# Variants of an antibody Fv modelled against FliW

The target is the flagellar assembly factor FliW from *Carboxydothermus hydrogenoformans*. The site considered here consists mostly of loops, with contributions from strands and a helix, and mixes hydrophobic side chains with acidic and basic ones. All structures and outcomes below come from structure prediction rather than measurement, and real binding may differ.

Target sequence: MFILRLFSPAFGEIEADESQIFSFPEGLPGFSHLKKFLLIRHRDNSPFFFLIAIDEPEIYFILIEPSRLLADYHVELSCEQQGLLHLSEETPVLSLNIVRIPPEAKEMIINLKAPVVFNLQEKIARQIILDADYPVRYPIPLSKVKEKADAGTK

Starting Fv: VH: QVQLQQSGPGLVKPSQTLSLTCAISGDSVSSREAAWNWIRQSPSRGLEWLGRTYYRYNWRNDYAESVKSRITINPDTSKNQFSLQLNSVTPEDTAVYYCARDLYETGSYVGAFDIWGQGTMVTVSS VL: DIQMTQSPSSLSASVGDRVTITCRTSQRIASYLHWYQQKPGKAPKLLIYAVSTLQSGVPSRFSGSGSGTDFTLTISSLQPEDFATYYCQQSDTFGQGTKVEIK

Structure prediction before any mutation:
């Protein structure tokens, strides 16, 4: 079993195994040079994840699993996009959205237009710009996020 | 309020170096949520992106393939500005030159140019 | 590599008309599409980013739509101040422009 150790200014020392490492063949927009990221769930039942650049661990993104918060949000990939992610009918997939939580803010801002989609089998991921007309900037009250997250906890 | 103010000479002789400067107010050239671009416009080529400089842990540059052998873009953190140098100019480099900032939303790079400098007409002529 | 073609290259319209400008890319790219307005002697001004999001301070008569390789800018009711050239942009590439003239 492989254990990765790295230091992040935001997270301190991190130990992770290879199942948490994803290859980003084209990086992320604005960070095309960052090809490998560590994906960590905030807590076992939290909708939040952290995506940490392995080569530059001061760079990280906050991701949210939208399923409990946004019932009408659907990620539909084109055939071309599915091919770029090596997806077939049996491939386990995870779709997460980048969020920003401004300091002292009562809202978080979700990018619904471009989810980050993970092939959990081959450990590749890409940010995908959806054909559906979703907003890049979707504000949601933090009180609603905490309420929905707590309600989903068992 | 973010503003970009350009300066530099409007006439350059062939084979010389075109040099322009873009001063930033209301934002920082070292912002980790921005990139600082040069774009030019001519009747023959339309709007043409030339390159950018930005800070992501280290200073980085991206240059358009058409000019990358001749172009240098440098930040100056002490003056909060960035520069364009284009070497070995020809009359085909005659254009209006703009500096511009990339737009960021939700902490994601969007790639739209939301703030532009006023433009500098540069003529390359003997 | 990526080519962007706007249609039409120019048009004349009357105040109050609905104006539609299209931008077609040679292939789908993993980048957002944006629209700009440029008036003579001025820098381009961002109107719409990420296909359909209206930039702050832009009148609601402007809207954007599209996906894949085909995108549209619409002016629902043309005003005299909308006389300008309009550009689409994706990644590092701009369309050739569409000049809108008031008849």
């Amino acid at each position: 079993m492989f254990i990765l150790r790295l230091f992040s200014p935001a997270f301190g020392e991190i130990e992770a195994d290879e199942s948490q490492i994803f290859s980003f063949p084209e990086g992320l927009p604005g960070f095309s040079h960052l090809k490998k990221f560590l994906l960590i769930r905030h807590r076992d039942n939290s909708p939040f994840f952290f995506l940490i650049a392995i080569d530059e661990p001061e760079i990280y993104f906050i991701l949210i699993e939208p399923s409990r918060l946004l019932a009408d949000y659907h990620v539909e990939l084109s055939c071309e996009q599915q091919g770029l992610l090596h997806l077939s009918e049996e491939t386990p997939v995870l779709s997460l959205n980048i969020v920003r939580i401004p300091p002292e803010a009562k809202e978080m801002i979700i990018n619904l237009k471009a989810p980050v989609v993970f092939n959990l089998q081959e450990k590749i991921a890409r940010q995908i710009i959806l054909d559906a007309d979703y907003p890049v900037r979707y504000p949601i009250p933090l009180s609603k996020v905490k309420e929905k997250a707590d309600a989903g906890t068992k | 309020q973010v503003q970009l103010q350009q300066s530099g000479p409007g006439l350059v002789k062939p084979s010389q170096t075109l040099s322009l400067t873009c001063a930033i107010s209301g934002d920082s050239v070292s912002s980790r949520e921005a990139a600082w671009n040069w774009i030019r416009q001519s009747p023959s080529r339309g709007l043409e992106w030339l390159g950018r400089t930005y800070y992501r842990y280290n200073w980085r540059n991206d240059y358009a393939e058409s000019v990358k052998s001749r172009i240098t873009i440098n930040p100056d953190t002490s003056k909060n500005q960035f520069s364009l140098q284009l070497n070995s100019v020809t009359p085909e480099d005659t254009a209006v030159y703009y500096c511009a900032r990339d737009l960021y939303e939700t902490g994601s790079y969007v790639g739209a140019f939301d703030i532009w400098g006023q433009g500098t007409m540069v003529t390359v002529s003997s | 590599d990526i080519q962007m073609t706007q249609s039409p290259s120019s048009l004349s319209a009357s105040v109050g008309d609905r104006v539609t400008i299209t931008c077609r890319t040679s292939q789908r790219i993993a980048s957002y599409l944006h629209w700009y307005q440029q008036k003579p002697g001025k820098a381009p001004k961002l109107l719409i980013y990420a296909v359909s999001t209206l930039q702050s301070g832009v009148p609601s008569r402007f809207s954007g739509s599209g996906s894949g390789t085909d995108f549209t800018l619409t002016i629902s009711s043309l005003q005299p101040e909308d006389f300008a050239t309009y550009y689409c942009q994706q990644s590092d590439t701009f369309g050739q422009g569409t000049k809108v003239e008031i008849k």

Numbering is sequential along each chain and follows no antibody scheme. Binder residues carry the label VH or VL, and unlabelled residues belong to the target.

In the starting model, CDR-H2 lies against F31, H33, E56 and E58, while CDR-H3 reaches P29, G30, I109 and R137. VL covers a patch around A114, I129 and V136, and VL R28 forms salt bridges with E80 and D131. Each design is made from the best design so far and compared with it.

## CDR-H2 and CDR-H3

The first design combines R to T at VH position 60, Y to D at VH position 109 and Y to N at VL position 49, and is predicted to be strongly deleterious. Before the edits, VH R60 packs against H33, hydrogen bonds to it and forms a salt bridge with E56. VH Y109 rests on P29 and G30, whereas VL Y49 has no consistent partner. The edited Fv cannot be placed reliably on the target. Losing a charge pair and replacing an aromatic ring with a carboxylate are both plausible causes, but their effects cannot be separated.

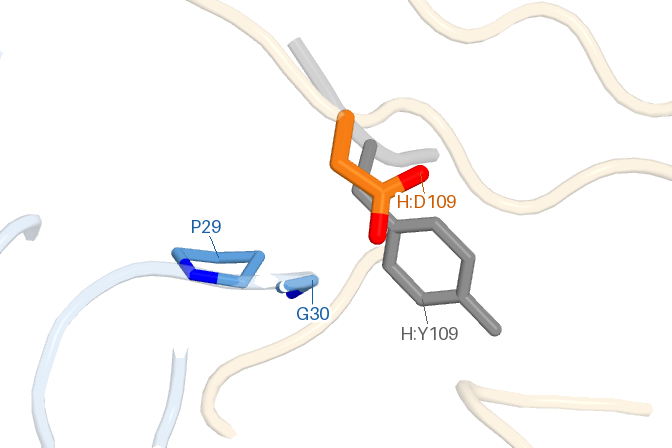
The Y to D edit at VH position 109, with the old side chain in gray, the new one in orange and target residues P29 and G30 in blue. These views use one predicted model apiece and draw its polar contacts as dashes; some don't hold up in repeat predictions, and the text doesn't count them.

The edit R to T at VH position 56 is predicted to be neutral. Threonine lies against F31 as arginine does, suggesting that this contact needs neither length nor charge. Elsewhere, VH Y54 and VH Y104 gain hydrogen bonds to the backbone of G30 and P29, respectively, while VH Y109 loses its packing with G30 and VH R32 approaches the like-charged K154. The starting design is retained.

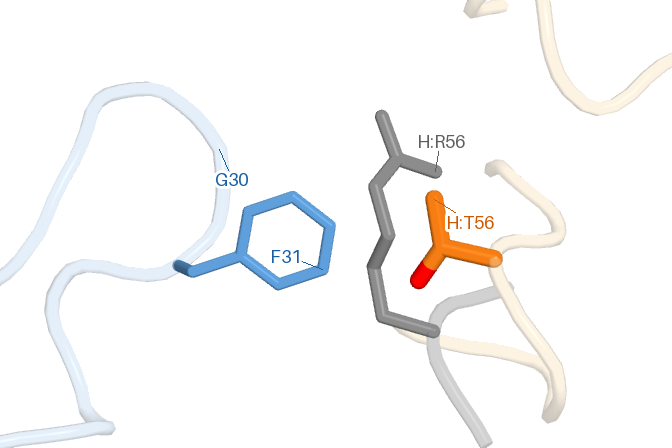
The R to T edit at VH position 56, with target residues G30 and F31.

Combining R to T at VH position 60, S to K at VH position 108 and Y to D at VH position 109 is predicted to weaken binding greatly. VH S108 originally only grazes I98 and N111, and the new complex is too uncertain to show what lysine does there. This design shares the loss of VH R60 and VH Y109 with the first, which casts suspicion on those edits without isolating either.

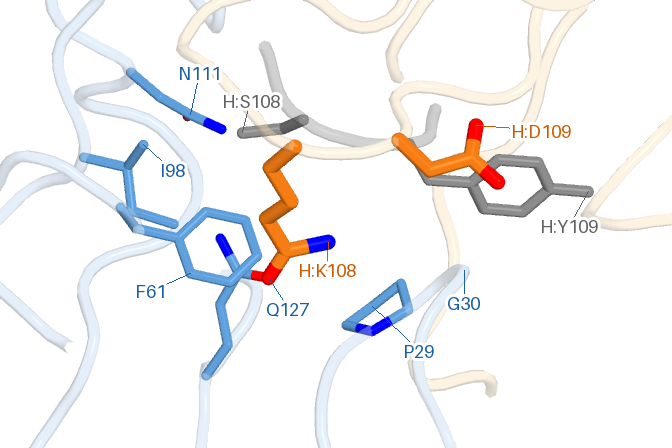
The edits S to K at VH position 108 and Y to D at VH position 109, with target residues P29, G30, F61, I98, N111 and Q127.

Changing Y to S at VH position 57 is predicted to be beneficial. Tyrosine lies against E58, whereas serine contacts E56 and forms a hydrogen bond with it. A small hydroxyl-bearing side chain probably suits this acidic loop better than a bulky ring, since it can donate a hydrogen bond at close range. VH S57 is carried forward.

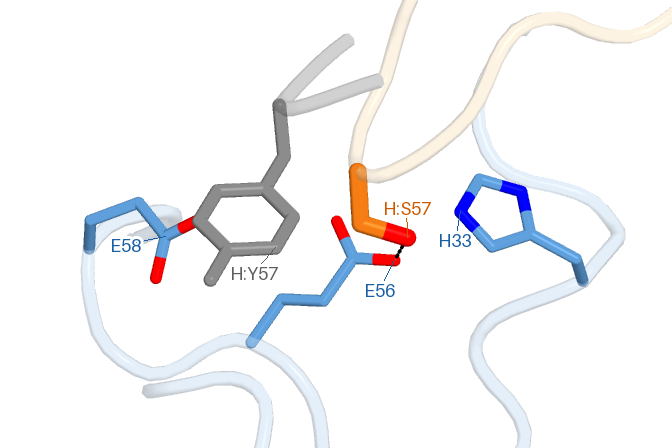
The Y to S edit at VH position 57, with target residues H33, E56 and E58.

## CDR-L1 and CDR-H2

With A to Q at VL position 30, predicted binding is essentially unchanged. Alanine makes only marginal contact with I129. The longer glutamine also reaches toward Q81, Q127 and I128, but engages none of them firmly. Although VH S57 gains a backbone hydrogen bond with E58, the design offers no net advantage and is set aside.

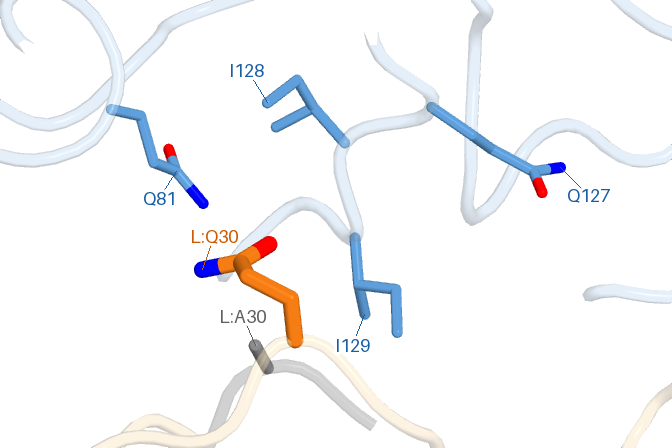
The A to Q edit at VL position 30, with target residues Q81, Q127, I128 and I129.

The design with R to H at VH position 56 is predicted to be neutral. Histidine preserves the packing against F31, again suggesting that this ring accepts different neighbours. The hydrogen bond from VH S57 to E56 disappears, as does the packing of VH R60 with H33 and of VH T106 with I109, at no evident cost. That hydrogen bond alone may therefore not explain the benefit of serine. VH R56 stays.

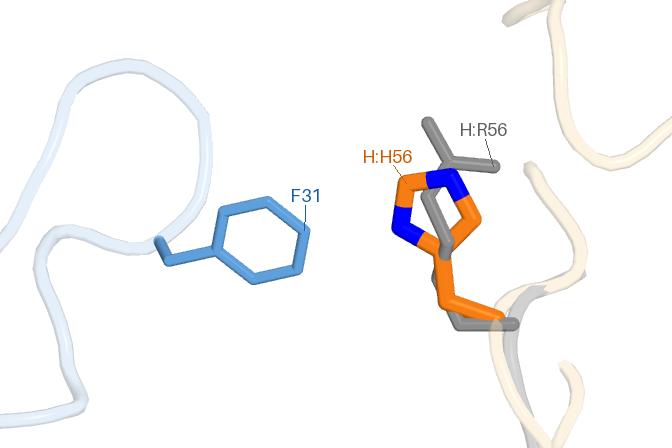
The R to H edit at VH position 56 beside target residue F31, with the old binder superimposed on the new pose.

An edit of Y to H at VL position 32 is predicted to be severely deleterious. Tyrosine hydrogen bonds to N111 while its ring sits against A114, I129 and V136. With histidine, no dependable binding orientation emerges. The shorter, more polar ring presumably cannot both cover the hydrophobic patch and reach the polar partner beside it.

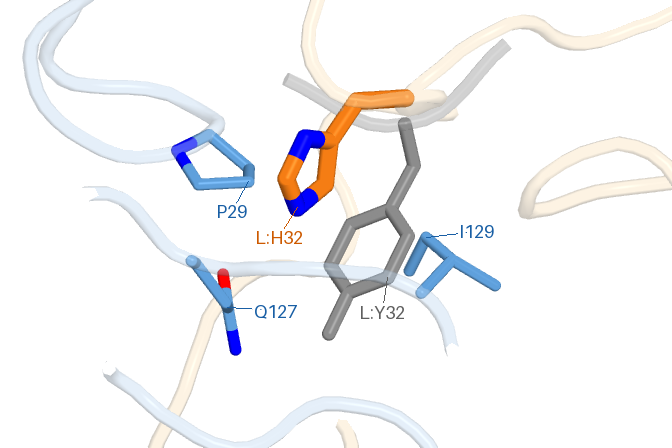
The Y to H edit at VL position 32 with target residues P29, Q127 and I129, the old binder being superimposed on the new pose.

At VL position 30, A to N is predicted to strengthen binding. Where alanine merely brushes I129, asparagine forms hydrogen bonds with the backbone of Q127 and I129. Its amide appears well placed to meet the target's main chain, which glutamine, one methylene longer, does not achieve. This may be one of several ways to improve on alanine here. VL N30 joins VH S57 in the best design so far.

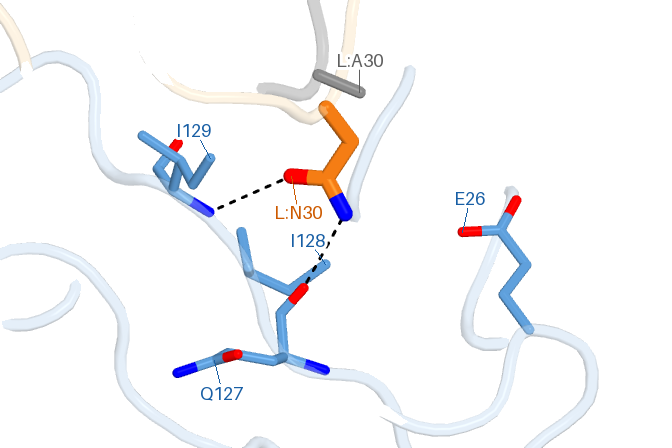
The A to N edit at VL position 30, with target residues E26, Q127, I128 and I129.

On this background, R to N at VH position 56 is predicted to weaken binding. Arginine now hydrogen bonds to the G30 backbone and lies against F31 and H33. Asparagine keeps the F31 contact, touches I59 and hydrogen bonds to H33, but gives up the bond to G30. VH T106 gains packing with I98 and V99, while VH Y109 loses it with P29 and VL R28 with E80. Since threonine and histidine are tolerated in earlier designs, lost charge alone is an unlikely explanation. The cost may reflect these rearrangements or the larger role of arginine on this background.

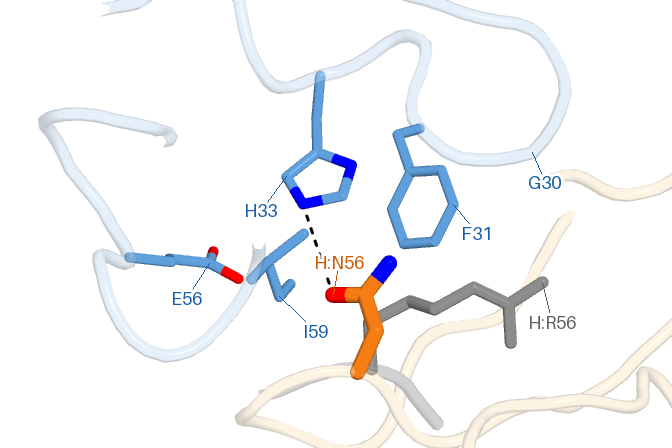
The R to N edit at VH position 56, with target residues G30, F31, H33, E56 and I59.

## CDR-H3 at VH position 110

The edit V to R at VH position 110 is predicted to be deleterious. Neither residue holds a stable contact with the target. New packing appears between VH E33 and R100, VH S57 and I59, and VH Y104 and F31, while that between VL R28 and E80 is lost. These contacts do not explain the outcome, although added positive charge may be unwelcome at a site containing R100 and R137.

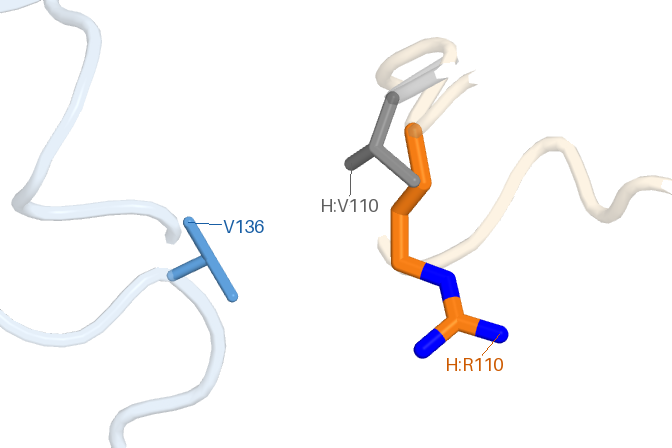
The V to R edit at VH position 110, with target residue V136.

For V to M at VH position 110, the prediction is neutral. Unlike valine, the flexible, hydrophobic methionine reaches V136, and VH Y109 gains contact with F31. These gains may be offset by the loss of the salt bridge between VH R60 and E56 and of the packing between VL R28 and E80. The edit is not kept.

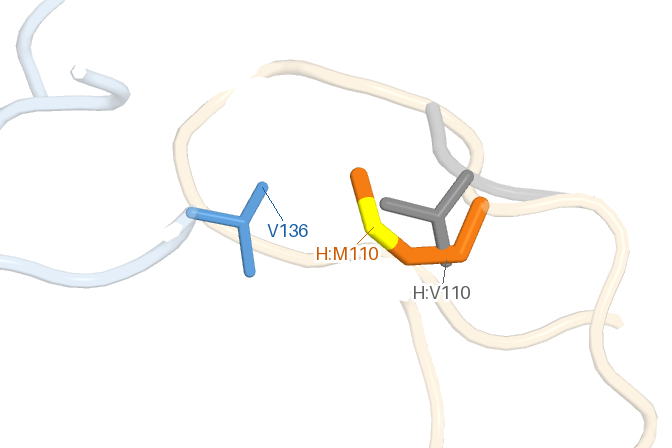
The V to M edit at VH position 110, with target residue V136.

Changing V to Y at VH position 110 is predicted to be slightly beneficial. Tyrosine reaches V136, as methionine does, and also hydrogen bonds to R100. That arginine gains a salt bridge with VH E105 and a hydrogen bond with VH S108, while VH Y109 settles against F31. A ring with a polar tip seems suited to this mixed surface. The margin may be small because VH E105 loses packing with R137 and VL S52 loses its hydrogen bond to D133. VH Y110 is carried forward.

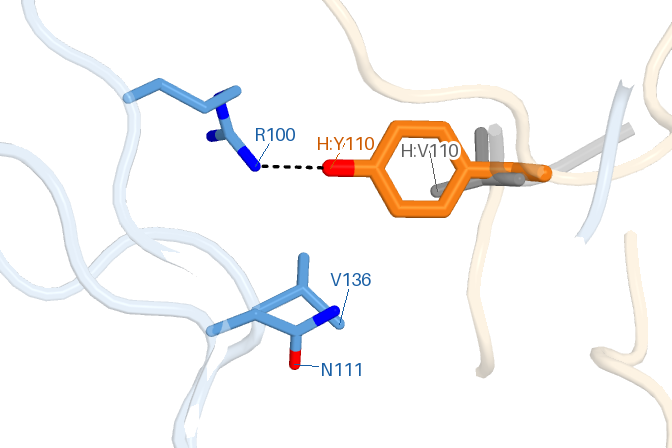
The V to Y edit at VH position 110, with target residues R100, N111 and V136.

## CDR-L1 at VL positions 30 and 32

The edit N to I at VL position 30 is predicted to leave binding about the same. Isoleucine cannot make asparagine's hydrogen bonds to the backbone of Q127 and I129, and only skims E26, L84, R126 and I129. VH S108 and VH Y110 also lose their hydrogen bonds to R100. A new salt bridge between VH R32 and E58 and packing between VH E105 and R100 may compensate. The backbone bonds thus appear dispensable here, but with no gain from the edit, VL N30 remains.

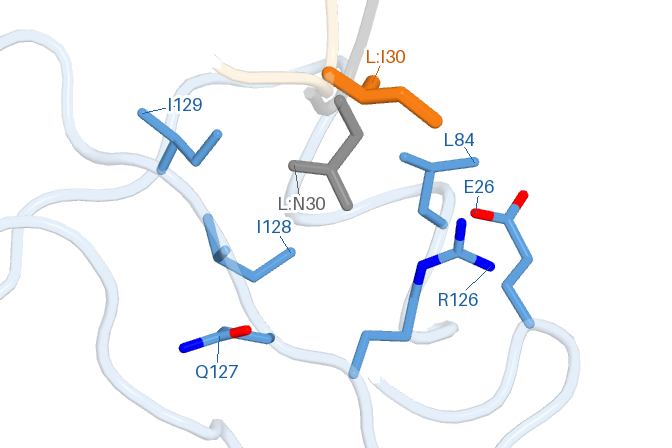
The N to I edit at VL position 30, with target residues E26, L84, R126, Q127, I128 and I129.

At VL position 32, Y to D is predicted to weaken binding. The hydrogen bond to N111 and the packing against A114, I129 and V136 give way to a glancing contact with I129, and the Fv shifts on the target. R100 exchanges its bonds with VH E105, VH S108 and VH Y110 for bonds with VH E33 and VH Y104, while VH R32 hydrogen bonds to the E58 backbone. As with histidine, a smaller, more polar side chain seems a poor match for the hydrophobic patch. The edit is not kept.

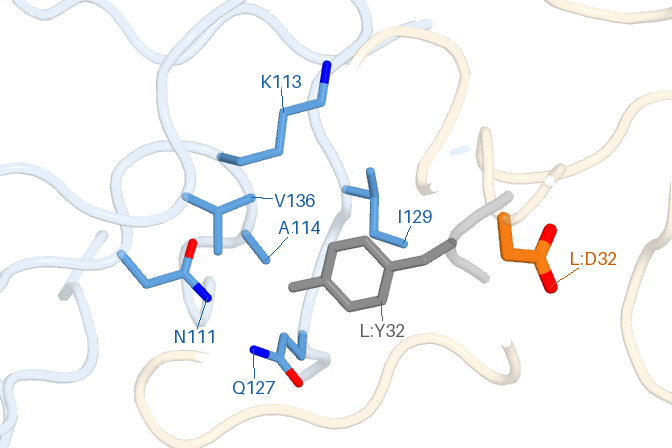
The Y to D edit at VL position 32, with target residues N111, K113, A114, Q127, I129 and V136.

## The interface as a whole

The best design overall carries Y to S at VH position 57, V to Y at VH position 110 and A to N at VL position 30. Together, these edits are predicted to be strongly beneficial relative to the start.

Final Fv: VH: QVQLQQSGPGLVKPSQTLSLTCAISGDSVSSREAAWNWIRQSPSRGLEWLGRTYYRSNWRNDYAESVKSRITINPDTSKNQFSLQLNSVTPEDTAVYYCARDLYETGSYYGAFDIWGQGTMVTVSS VL: DIQMTQSPSSLSASVGDRVTITCRTSQRINSYLHWYQQKPGKAPKLLIYAVSTLQSGVPSRFSGSGSGTDFTLTISSLQPEDFATYYCQQSDTFGQGTKVEIK

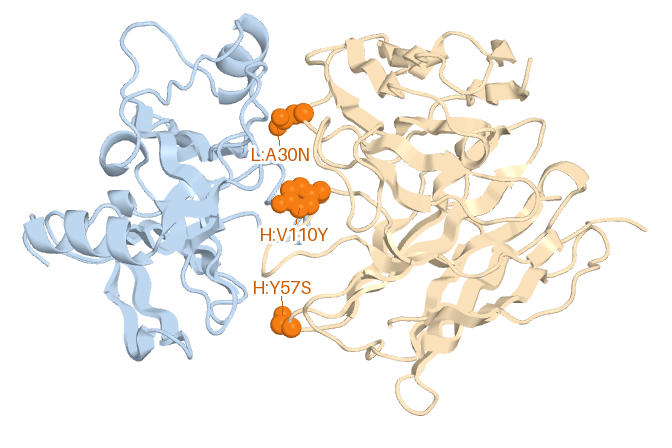
The whole final complex, with the target in pale blue, the binder in pale orange and the side chains that differ from the start as orange spheres.

In VL, the predictions most clearly favor tyrosine at position 32, where it covers A114, I129 and V136 and bonds to N111. At VL position 30 they favor asparagine, directed at the target backbone, over alanine, although isoleucine does about as well as asparagine. VL R28 supplies a positive partner for E80 and D131, but no edit tests its importance.

In CDR-H2, the predictions favor a small polar residue, serine, at VH position 57 beside E56. VH position 56 lies against F31 and accepts arginine, threonine or histidine on the backgrounds examined. In CDR-H3, tyrosine is slightly preferred at VH position 110, where it spans V136 and R100. VH R60 and VH Y109 seem worth preserving, though the evidence comes only from combined edits.

The predictions disfavor histidine or aspartate at VL position 32, asparagine at VH position 56, arginine at VH position 110, and designs that pair VH T60 with VH D109. Overall, they favor aromatic rings on the hydrophobic patches of FliW, with polar groups of suitable length and charge around them.